Tuning a nanobody against a MarR-type protein

The target is a MarR-type helix-turn-helix domain-containing protein from Novosphingobium. The site is mostly helical, with acidic side chains beside a hydrophobic patch.

Target sequence: MYEARRRRDTASPIKGLFGEPGWDILLDLFIARKTRTALQVSSVCAGAGLPSTTVLRWIARLEREGLIVRVADQEDARRRYVSLTAKGLRLTTSLLDAIGSIG

Starting binder, a 120-residue nanobody: QVQLQESGGGLVQPGGSLRLSCAASGSASHIFLMGWYRQDPGKGRELVALISSLGRTLYAGSVKGRFTISRDNAKNTVYLEMSSLKPEDTAVYYCNALGEISIGGFKAFWGQGTQVTVSS

Numbering runs sequentially along each chain, without an antibody scheme. Initially, the binder's CDR1 and CDR2 loops meet target E20, D24 and D28, while CDR3 lies against target W23, L95 and I99. Every structure and outcome here is computed, and none has been tested experimentally. Each design is made from, and compared with, the best so far: the incumbent.

Problem: Does L98->Y + G104->F in the binder diminish binding?

Solution: Yes, predicted binding falls sharply. Both positions are in CDR3, where L98 rests on target I99 and G104 has no steady partner. The variant finds no reliable pose, so neither substitution can be singled out.

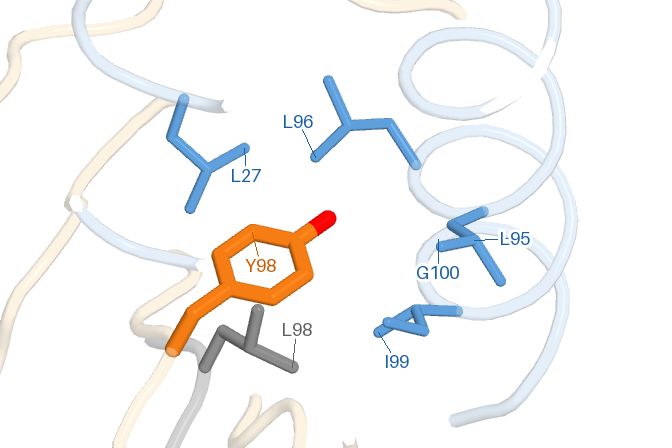
L98->Y near target L95, L96 and I99, with the old side chain gray, the new one orange and target residues blue. The close-ups each come from a single predicted structure, whose polar contacts are dashed; the text follows the consensus of the predictions, so the two can differ.

Problem: Were the binder to carry L54->F, how would it fare?

Solution: Likely far better, and it becomes the incumbent. In CDR2, leucine touches target D24, D28 and A48. Phenylalanine keeps these and adds I25, V44 and G47, suggesting that the ring fills a partly hydrophobic hollow more completely.

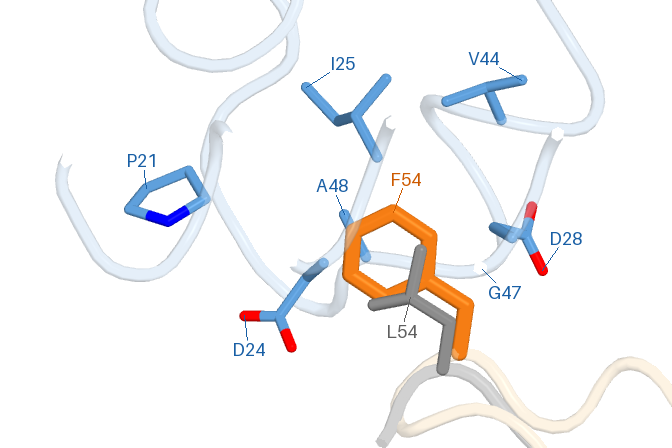
L54->F among target D24, I25, D28, V44, G47 and A48.

Problem: How does I103->V + A108->V affect the favourability of binding?

Solution: It is predicted to be about the same, so the incumbent stays. In CDR3, V103 only grazes target R5, and V108 meets target I99 as alanine does. Neither adds a substantial partner.

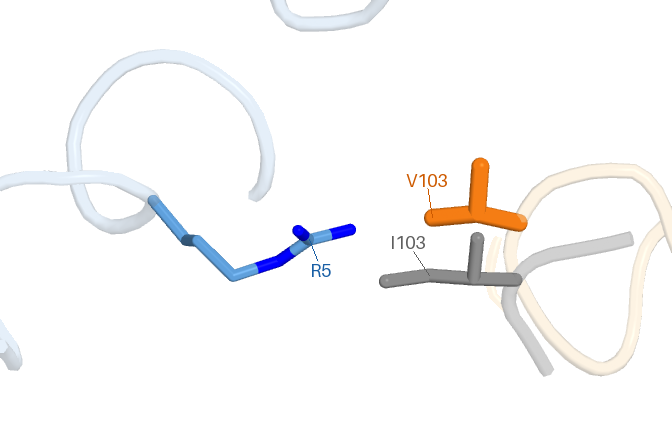
I103->V near target R5, with the old binder laid onto the new pose.

Problem: Does the L58->I variant hold onto the target as well as before?

Solution: No, it is predicted to hold less well. This CDR2 residue keeps target K34 and T35 and adds I31, but the pose shifts, bringing binder E100 near target E20. Isoleucine's branch beside the backbone may fit awkwardly, and the two acids may repel.

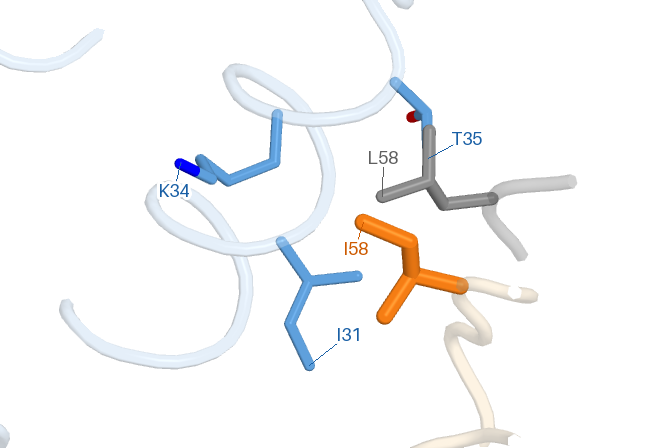
L58->I beside target I31, K34 and T35.

Problem: What is the consequence of F54->L + R56->A?

Solution: Greatly reduced predicted binding, with no dependable pose. CDR2 gives up both its ring and R56, which forms a salt bridge with target D28 and lies against I31, A32 and L39. Reversing the earlier gain probably hurts, leaving arginine's share uncertain.

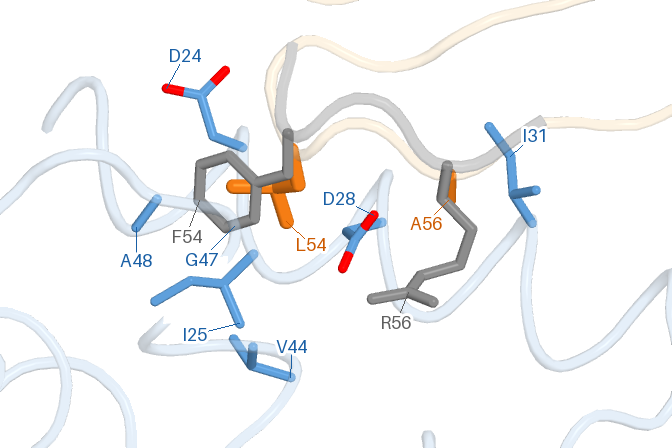
F54->L + R56->A laid onto the earlier pose, near target D24, D28, I31 and A48.

Problem: Which way does affinity move with A108->D?

Solution: Steeply downward, in the prediction. Aspartate still touches target I99 and gains a salt bridge to R8, but the pose moves and binder E100 again approaches target E20. Since valine is tolerated here, the likely cost is placing a charge against a hydrophobic surface.

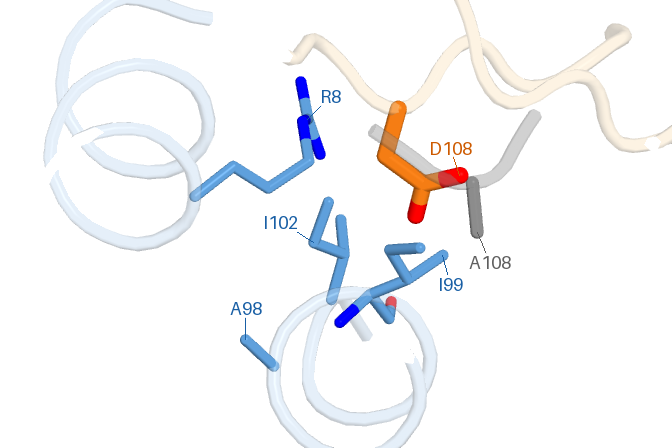
A108->D with target R8, A98, I99 and I102.

Problem: Is binding diminished by T57->S + E100->Q?

Solution: No, it is predicted to be enhanced, and both substitutions join the incumbent. Position 57 in CDR2 brushes target I31 and T35 either way. In CDR3, E100 has no steady partner, whereas Q100 grazes target E20, which binder F32 now also contacts. Removing a negative charge near an acidic surface plausibly helps, though neither substitution is tested alone.

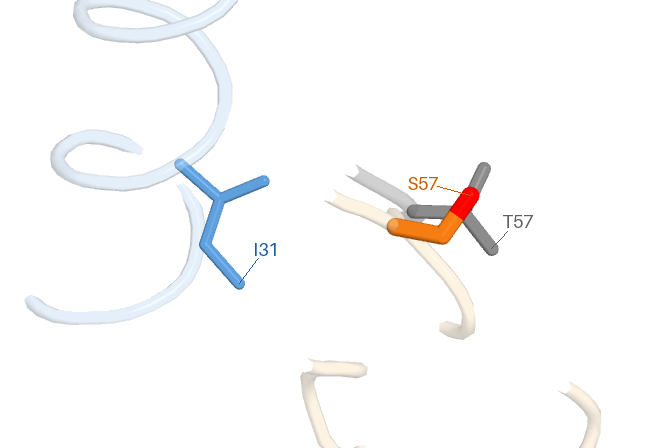
T57->S beside target I31.

Problem: How would a binder carrying L33->M fare?

Solution: Likely on par with the incumbent, which stays. This CDR1 side chain keeps target L27 and L96 and adds I31. Flexible methionine seems to suit these hydrophobic neighbours about as well as leucine.

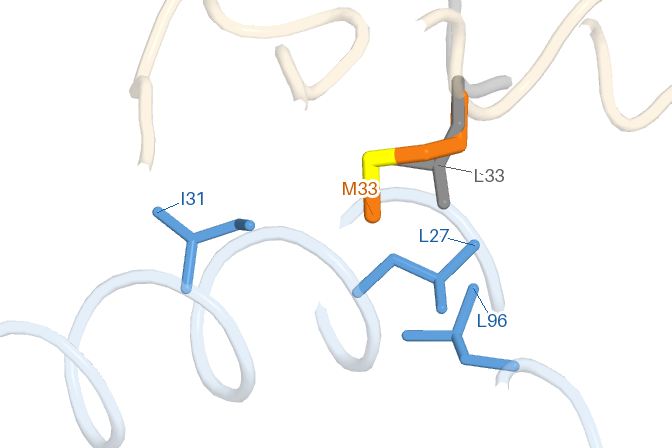
L33->M among target L27, I31 and L96.

Problem: What happens to the favourability of binding with S52->R + G104->F?

Solution: It is predicted to plunge, and no convincing pose emerges. In CDR2, little S52 hydrogen-bonds to target D28, where arginine may not fit despite its complementary charge. G104 only skims target K15, but both designs with phenylalanine there lack a reliable pose, so either substitution could be responsible.

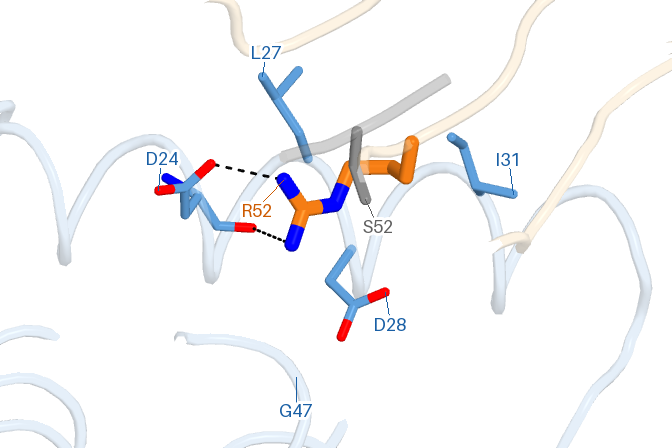
S52->R near target D24, D28 and I31.

Problem: Does S57->A + L98->V hold on as well as the incumbent?

Solution: Yes, about as well by prediction, so neither is kept. A57 remains peripheral. The shorter V98 keeps target I99 but loses L95, while binder F106 picks up target I99, perhaps compensating.

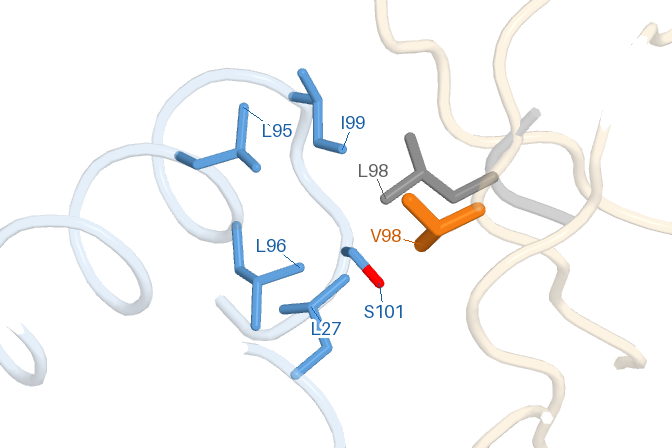
L98->V near target L95, L96 and I99.

Problem: What does L33->M + L98->K mean for binding?

Solution: Reduced predicted binding. M33 trades target L96 for I31, K98 trades target L95 for L96, and the pose shifts, pulling binder F32 off target E20, W23 and D24. Methionine alone is neutral, which points to lysine's charge in the hydrophobic patch.

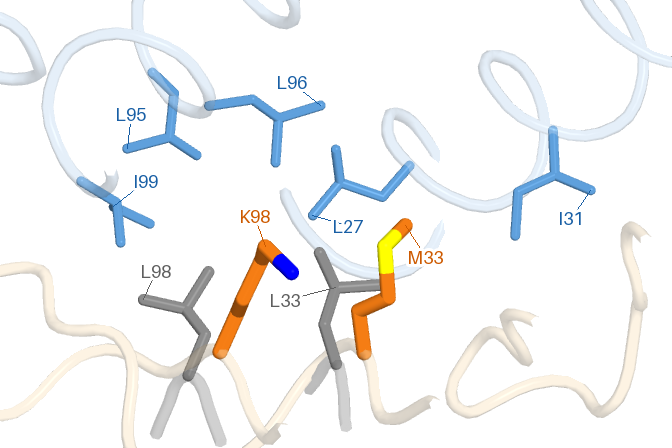
L33->M + L98->K among target L27, I31, L95, L96 and I99.

Problem: Where does affinity go with S29->K?

Solution: Predicted affinity stays put, as does the incumbent. Serine and lysine alike only brush target E20 from CDR1, and the added charge forms no salt bridge.

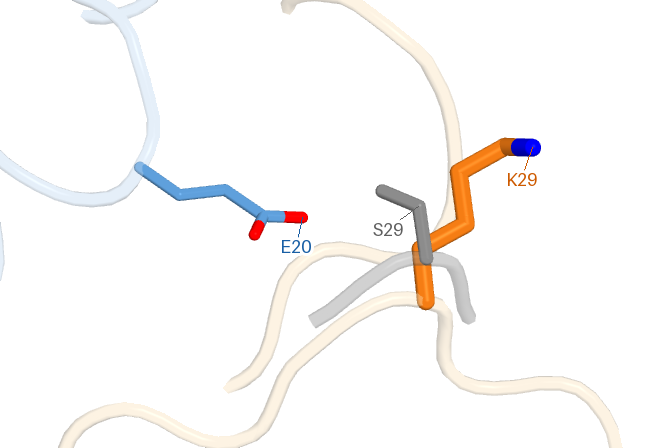
S29->K near target E20.

Problem: Is binding diminished in the F32->L + S53->Y variant?

Solution: No, modelled binding is about unchanged, and the incumbent stays. In a shifted pose, L32 keeps target W23 and L27 but loses E20 and D24. In CDR2, Y53 leans on target D24 in place of serine's hydrogen bond. Those contacts may be dispensable, or the two effects may cancel.

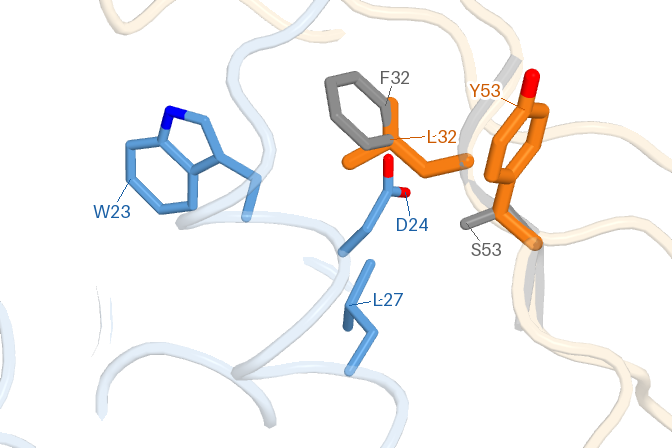
F32->L + S53->Y near target W23, D24 and L27, with the old binder laid onto the new pose.

Problem: Were the binder to carry L98->F + F106->I, how would it compare?

Solution: Likely better, and both are carried forward. F98 adds target L96 to L95 and I99, while the smaller I106 retains target W23 and L95. The backbone of binder G104 also gains a hydrogen bond to target W23. Moving the ring within CDR3 may seat the loop more snugly, but the credit belongs to the pair.

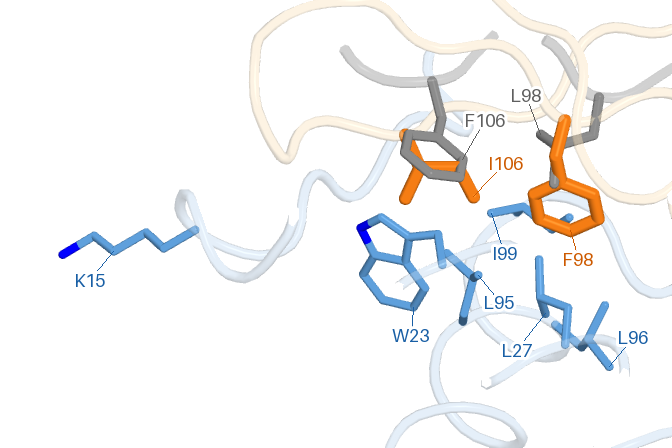
L98->F + F106->I against target W23, L95, L96 and I99.

Problem: How is the favourability of binding affected by S52->N + A108->Y?

Solution: It is computed to go down. N52 preserves the hydrogen bond to target D28 and touches I31, while Y108 adds target A98 to I99. However, the pose shifts, and binder L33, L58 and F98 lose target I31, T35 and L96, respectively. Extra bulk at either position may displace good packing elsewhere.

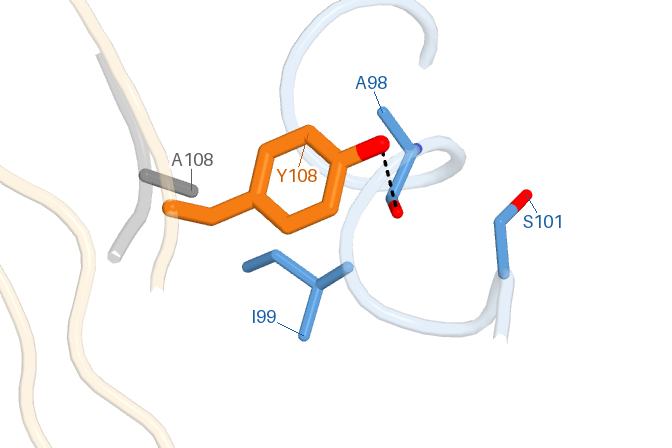
A108->Y beside target A98, I99 and S101.

Problem: Does the L33->Y + R56->K variant keep its hold?

Solution: No, its predicted hold is far weaker. Y33 swaps target I31 for I99. K56 keeps the salt bridge to target D28 but loses A32 and L39, and binder S52 loses its hydrogen bond as the pose moves. Lysine may not replace arginine's broad contact surface, or tyrosine may crowd the interface.

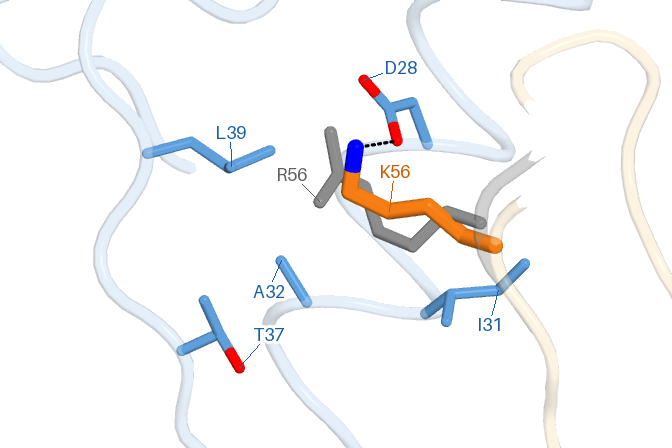
R56->K with target D28, I31, A32 and L39.

Problem: What is the binding consequence of S29->R?

Solution: Reduced binding is predicted. S29 has no steady partner in this incumbent, and arginine merely grazes target E20. The pose shifts, costing binder G104 its bond to target W23 and binder I106 its contact with target L95. The local contacts do not explain why arginine does this when lysine is tolerated earlier.

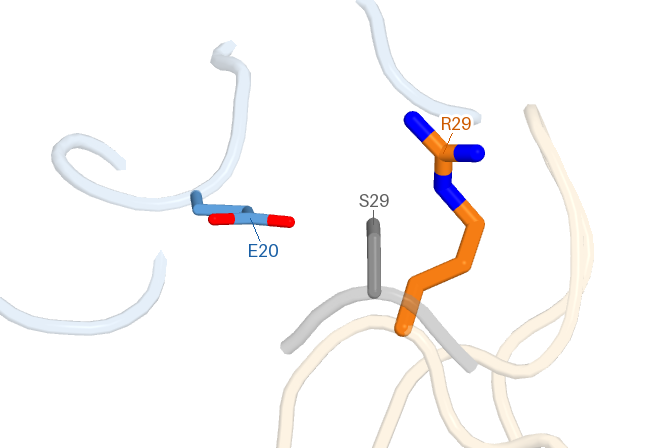
S29->R near target E20.

The best design overall carries L54->F + T57->S + L98->F + E100->Q + F106->I. It is predicted to bind far better than the start, with a confidently modelled interface.

Final sequence: QVQLQESGGGLVQPGGSLRLSCAASGSASHIFLMGWYRQDPGKGRELVALISSFGRSLYAGSVKGRFTISRDNAKNTVYLEMSSLKPEDTAVYYCNAFGQISIGGIKAFWGQGTQVTVSS

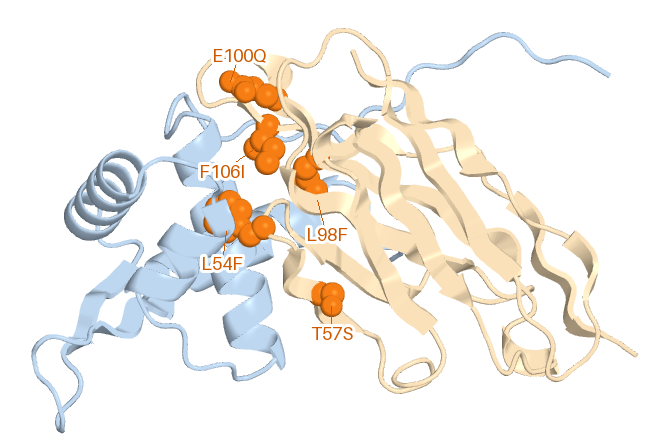
The final complex, with the target pale blue, the binder pale orange and the substituted side chains as orange spheres.

The predictions favour a binder whose CDR2 combines packing with polar bonds. Binder F54, the clearest single gain, reaches target I25, G47 and A48. Small S52 and long, positive R56 engage target D28, though both are only varied alongside other positions. Binder H30 and S53 hydrogen-bond to target D24, and leucine is preferred over isoleucine at binder position 58.

Against target W23, L27, L95, L96 and I99, the predictions favour hydrophobic binder residues: leucine or methionine at 33, F98 paired with I106, and something small and uncharged at 108. They also lean toward neutral glutamine at 100 and keeping glycine at 104. The things to avoid appear to be charge at 98 or 108, arginine at 29 and, less certainly, bulk at 52 or 104.